Substitutions in a minibinder designed against N-acetylmuramoyl-L-alanine amidase

The starting design was a 64-residue minibinder whose three helices lay against a surface of helices and loops on its target, N-acetylmuramoyl-L-alanine amidase. All structures and effects on binding described here were a prediction model's estimates, not measurements.

Target sequence: MGRRIKHTSRDVEELSRLMLAEATGEGVQGMNMVGTVVSNRVEADCAPDFKGLRNIRHAIYQTIPGTGIPHFEPVLNGTLYTQRPKEADLQRARRLLNGHREPRSRMSLWFFNPSPGKRFRAPCTQTMPRSPMTTFDFAHKNHCFYVAVPGYCPEFYR

Starting binder sequence: MTEKQKKYLKEVKKFFKKVLKEDGINQYEIMRKNLANIDKSKLTKEQKEMVKEAEEFWKALGDQ

Backbone model:
């Protein structure tokens, strides 16, 4: 169980869109893993990467420092907005915002697909590219999931 | 503009009209401003290509 995140129906819809756009082909568990990472970022409130994220939309639209590029490619390329969430998709996002977390990614703060557009997943690196304070946690289908190195975000990990 | 982008143009317009009507938020303008604020001098070659493709999509959305 994680902390409940205060939300509107719009927040539920936008999180469900991101889960669909990022985790196409990863199954329901993969969508829950991705949504859990986004929810963990708000819960962690961890400087400097995720400080001041007061709601899920702050996390969804956050940009990478120094570049201005959104953390999530669906935000950049518009595919976030072309998703058509069904009631089941909305309910999965709602459960996450109400404190449910996918157990395997409960402590994950990052994920990426190292070989987008391929049927295979390239090996997961020990440290996420461009995110030096990260350590590989696990892989699920085509995605690699990461936690913070020891000592980074200590209140979230304890 | 690709066939995939043409299809998505209609869906994005529909969504942004909904957001504006329901929440009073002009999400299109927010995304346009964010994209315009990207400092391309700090990007890798791959990131520049991603941004260029995104710029084409968002421009087409504004041109209707």

On binder helix 1, V12, F15 and F16 gathered around target Y81, while E11 formed a salt bridge with target R84, and E22 and D23 paired with target R10. Helix 2 reached target R57, Y61 and V75. The following loop and helix 3 covered target T67, I69 and L76. The starting design served as the first lead, and residues below belong to the binder unless marked as the target's.

1. L43->Y replaced a loop leucine that rested against target T67 and I69. Predicted affinity was far lower than for the current lead, and the variant could not be placed reliably on the target. An aromatic ring may have been too bulky where the two loops met.

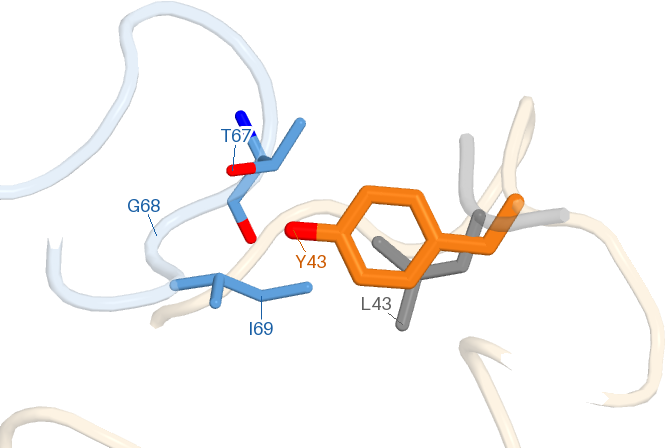
L43->Y overlaid on the earlier pose near target T67, G68 and I69, with the old side chain gray, the new one orange and target residues blue. Each close-up shows one of several predicted models, with close polar atoms joined by dashes; a bond that most other predictions lack is treated as absent in the text.

2. Q27->I + W58->T changed a helix 2 glutamine that hydrogen-bonded to target R57 and a helix 3 tryptophan that bonded to the backbone of target L76 and touched target Y81. The pair greatly underperformed in silico, leaving the binding mode uncertain. Lost hydrogen bonds or lost aromatic surface could have been responsible.

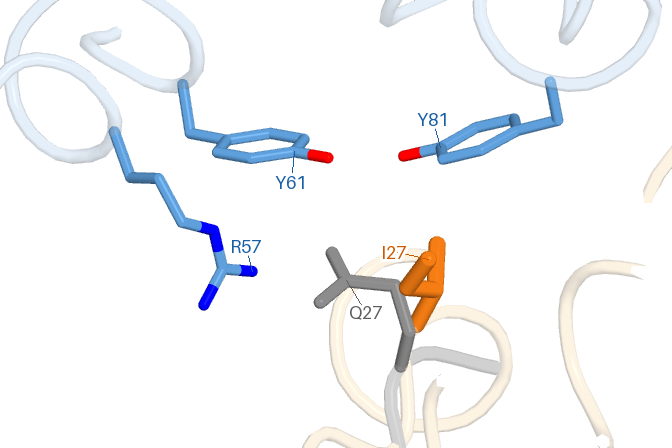
Q27->I overlaid on the earlier pose, with target R57, Y61 and Y81.

3. V51->I + F57->Y enlarged two helix 3 residues that contacted target I69 and G78, respectively. Together they were predicted to diminish binding sharply, and no dependable pose emerged. This face of the helix may have had little spare room, though neither substitution was tested alone.

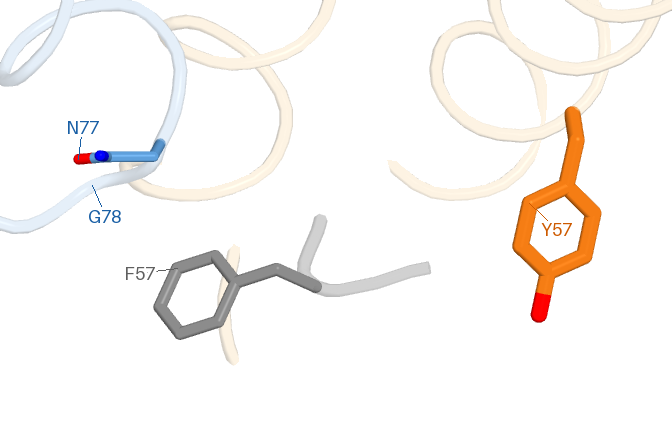
F57->Y overlaid on the earlier pose, with target N77 and G78.

4. T44->W put a large ring at a loop position that only grazed target R130. The variant underperformed in silico and had no well-defined placement. So marginal an original contact did not explain the decline.

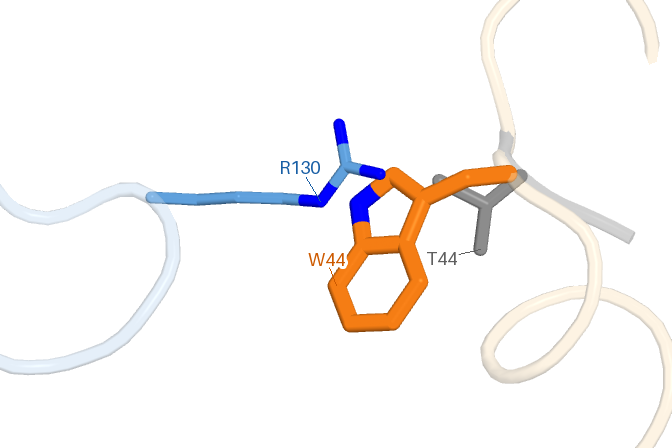
T44->W beside target R130.

5. Y8->R + D23->N altered both ends of the helix 1 interface, where Y8 lay against target T82 and D23 formed a salt bridge with target R10. The combination was predicted to be strongly deleterious, and the complex was not modelled with confidence. Both substitutions made the binder more positive, which may have suited this arginine-bearing surface poorly.

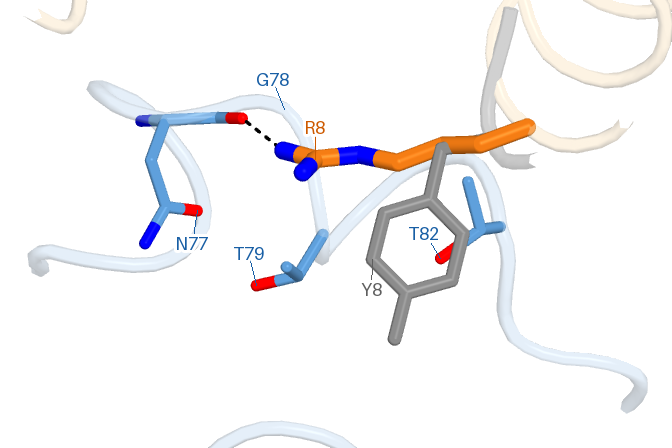
Y8->R with target N77, G78, T79 and T82.

6. F16->L exchanged a helix 1 ring touching target Y81 for a smaller aliphatic side chain. Predicted affinity was lower, with no reliable pose. Leucine kept the hydrophobic character but probably filled the space beside the target tyrosine less well.

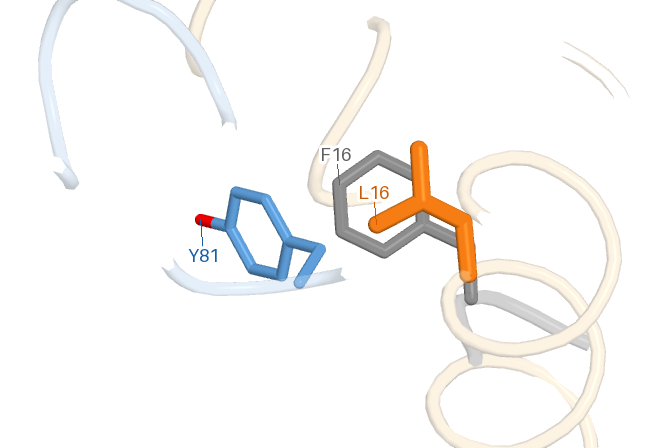
F16->L beside target Y81.

7. M31->I replaced a helix 2 methionine nestled against target Y61 and V75. It was predicted to diminish binding greatly, and the binder's position became uncertain. Isoleucine branches close to the backbone and presumably lacked the reach and flexibility of methionine.

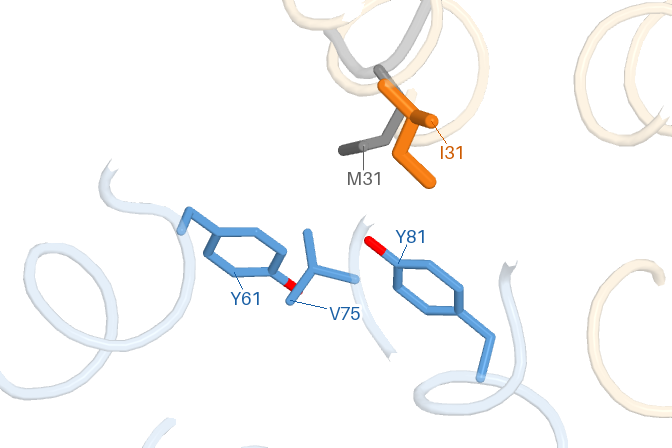
M31->I overlaid on the earlier pose, with target Y61, V75 and Y81.

8. D23->Y substituted an aromatic residue for the aspartate paired with target R10. The variant underperformed by a wide margin in silico and gave no trustworthy pose. As in trial 5, the negative charge was gone, suggesting that the salt bridge mattered.

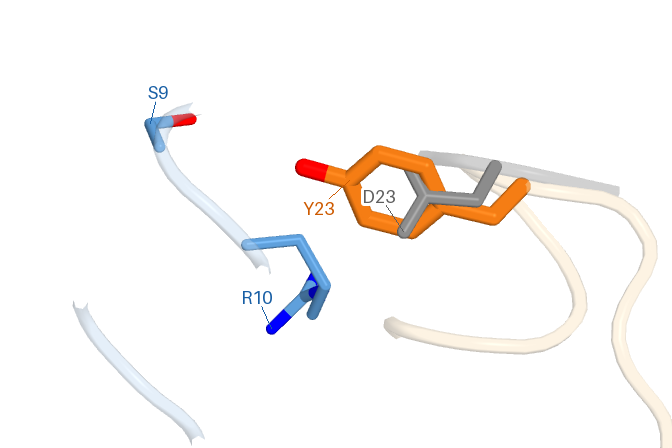
D23->Y overlaid on the earlier pose, with target S9 and R10.

9. Q27->Y replaced the glutamine that hydrogen-bonded to target R57. Predicted affinity was much lower, and new contacts could not be assigned reliably. Together with trial 2, this hinted that the site suited a flexible polar side chain better than a branched or aromatic one.

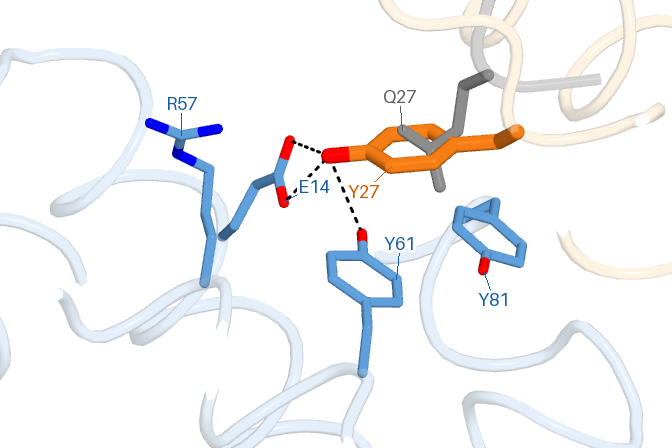
Q27->Y with target E14, R57, Y61 and Y81.

10. F15->Y added a hydroxyl to the helix 1 ring lying against target E14, R17 and Y81. The substitution was predicted to boost binding greatly, and the variant became the current lead. Y15 stayed against target R17 and Y81 and formed a hydrogen bond to target E14. The gain probably came from adding a polar bond while preserving the aromatic packing.

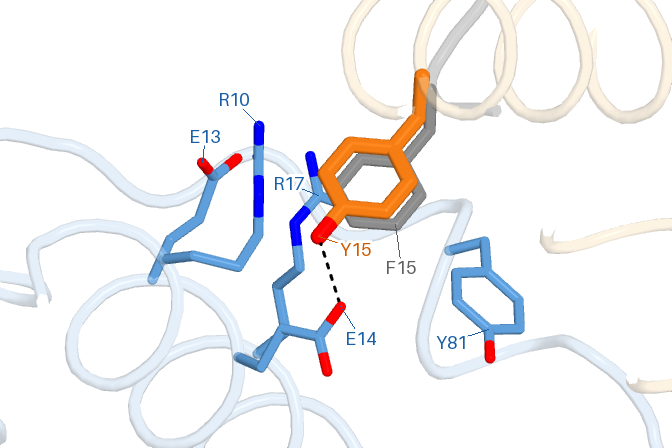
F15->Y with target R10, E13, E14, R17 and Y81.

11. N34->T changed a helix 2 residue that had no consistent contact with the target. The variant far outperformed the current lead in silico and replaced it, carrying Y15 along. T34 settled against target P70, and D39 gained a backbone-to-backbone hydrogen bond with target T67. Threonine's methyl group may have offered the proline a small nonpolar surface, helping the neighboring loops align.

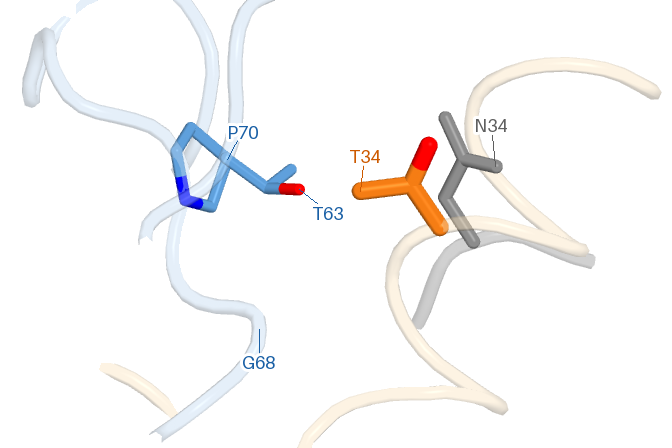
N34->T with target T63, G68 and P70.

12. Q47->E + W58->F altered helix 3, where Q47 touched target I69, and W58 bonded to the backbone of target L76 and lay against target G78 and Y81. The pair was predicted to be beneficial, and both joined the current lead. E47 kept its contact and added a salt bridge with target R130, while F58 retained only target Y81. Nearby, M31 traded target Y61 for target Y81, which Q27 no longer contacted. E11 also gained contact with target T82, and K18 paired with target E13. The new charge pairs may have outweighed the lost hydrogen bonds, but neither substitution could be credited alone.

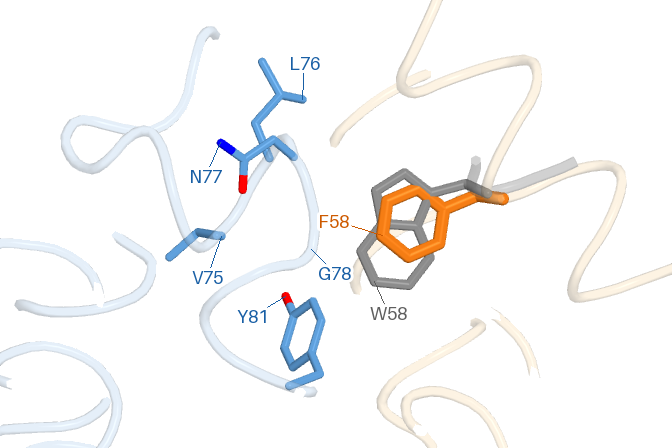
W58->F with target V75, L76, N77, G78 and Y81.

13. K42->H replaced a loop lysine that touched target G66 and shared a backbone hydrogen bond with target R130. Predicted affinity was far lower than for the current lead. The binder adopted a different pose, in which H42 had no stable partner. The long lysine may have helped seat this loop.

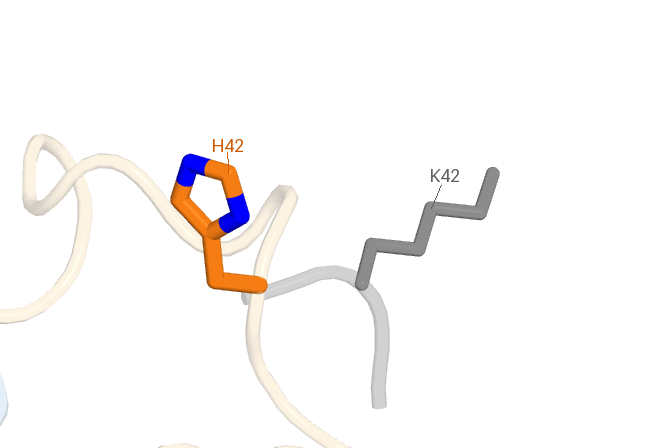
K42->H, with the old binder overlaid on the new pose.

14. E11->K + I30->A reversed the charge of a glutamate that touched target T82 and paired with target R84, and shortened a helix 2 residue that brushed target R57. This was predicted to be highly deleterious. Neither new residue held a contact, and M31 and F58 both lost target Y81. Repulsion between K11 and target R84 was a plausible cause, although A30 could also have contributed.

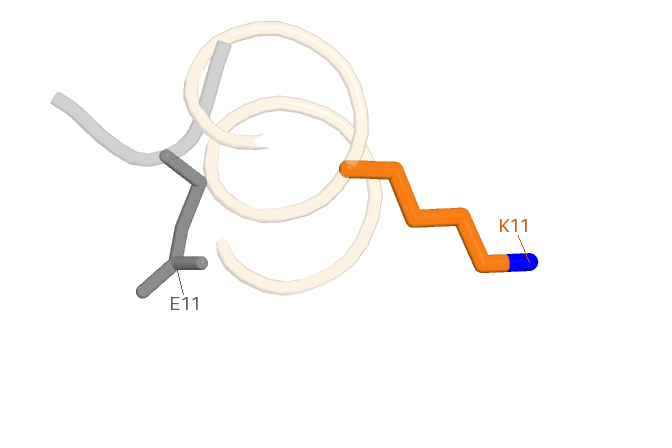
E11->K, with the old binder overlaid on the new pose.

15. I25->Q placed a polar amide at a loop position that leaned on target R57. The variant greatly underperformed in silico. Q25 made no lasting contact and the pose shifted, separating E11 from target R84 and V19 from target R10. Y15 also lost a hydrogen bond that it made to target R10 in the current lead. Nonpolar packing at position 25 seemed to help hold helix 1 in register.

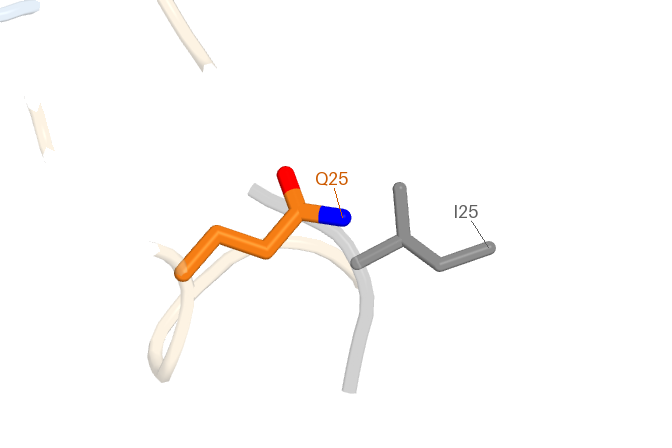
I25->Q, with the old binder overlaid on the new pose.

16. Y15->Q replaced the tyrosine that hydrogen-bonded to target R10 and E14 and pressed against target E14, R17 and Y81. It was predicted to diminish binding severely, and no clear binding mode remained. Glutamine can also form hydrogen bonds, so polarity without the ring was apparently insufficient.

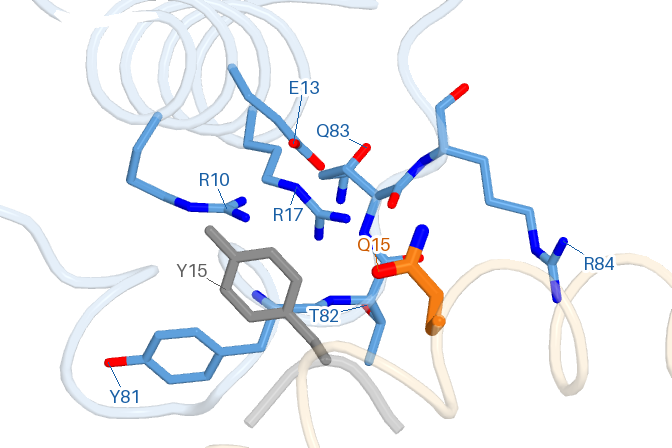
Y15->Q overlaid on the earlier pose, with target residues including R10, E13, R17 and Y81.

17. Y15->F + D23->H changed the tyrosine bonded to target R10 and E14 and the aspartate paired with target R10. Predicted affinity was much lower. F15 and H23 kept the packing but not the polar bonds. Target R10 also lost V19 and E22, contacting I25 and Q27 instead. The results of trials 8 and 10 suggested that both substitutions could have contributed.

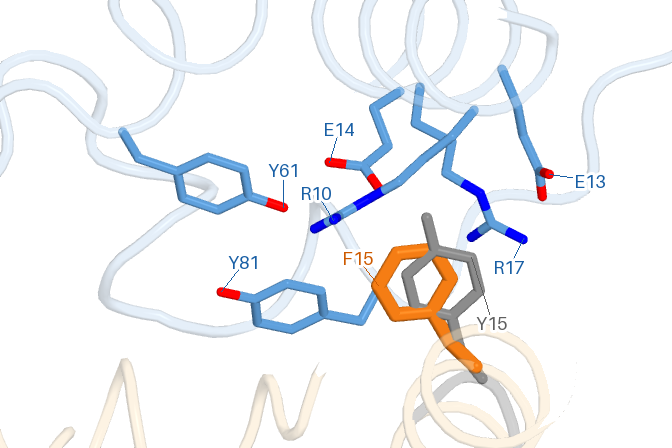
Y15->F with target R10, E13, E14, R17, Y61 and Y81.

18. Y8->L + Y15->R replaced two helix 1 tyrosines, the first beside target T82 and the second among target R10, E14, R17 and Y81. The pair underperformed heavily in silico and could not be positioned with confidence. R15 would have lacked the ring and brought positive charge near two target arginines, though the role of L8 remained unresolved.

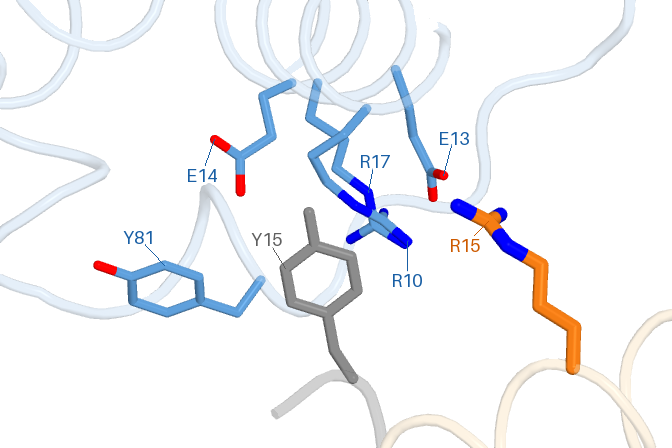
Y15->R overlaid on the earlier pose, with target R10, E13, E14, R17 and Y81.

19. E11->F + M50->Q changed the glutamate contacting target T82 and R84 and a helix 3 methionine lying on target E73 and L76. The combination was predicted to be strongly deleterious, with no credible pose. Removing the salt bridge, placing an amide against the target leucine, or both may have accounted for it.

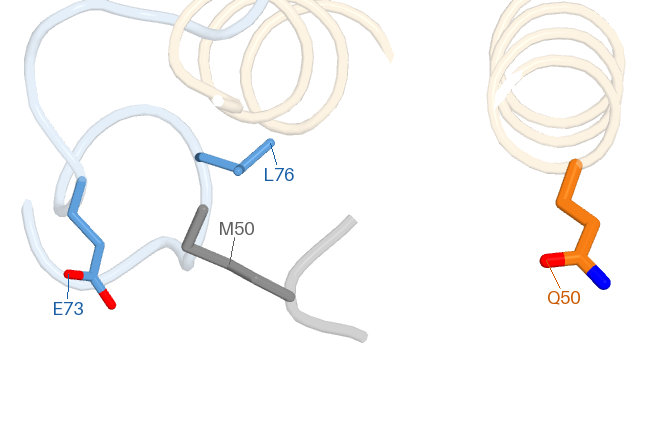
M50->Q overlaid on the earlier pose, with target E73 and L76.

The best design overall came from trial 12 and carried F15->Y + N34->T + Q47->E + W58->F. It far outperformed the starting design in silico, and its interface was modelled with confidence.

Final binder sequence: MTEKQKKYLKEVKKYFKKVLKEDGINQYEIMRKTLANIDKSKLTKEEKEMVKEAEEFFKALGDQ

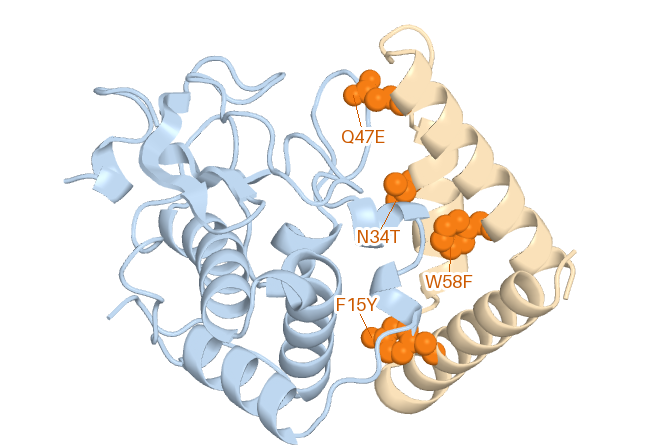
The final complex, with the target pale blue, the binder pale orange and side chains that differ from the start as orange spheres.

The predictions favored a binder that surrounded target Y81 with hydrophobic side chains: V12, Y15, F16, M31 and F58. Tyrosine was preferred at position 15, apparently for combining a ring with hydrogen bonds to target R10 and E14. Phenylalanine was preferred to leucine at 16, and methionine to isoleucine at 31. Along the target loop from G66 to P70, the favored design offered threonine at 34, lysine at 42 and leucine at 43. Target R57 was best met by nonpolar I25 and polar Q27.

Around this packing, the predictions favored acidic residues facing the target's arginines: E11 at target R84, D23 alongside the untested E22 at target R10, and E47 at target R130, although the evidence for E11, E47 and F58 came only from paired substitutions. They argued against removing those charges, adding positive charge to helix 1, and introducing large aromatic rings at positions 23, 27, 43 or 44.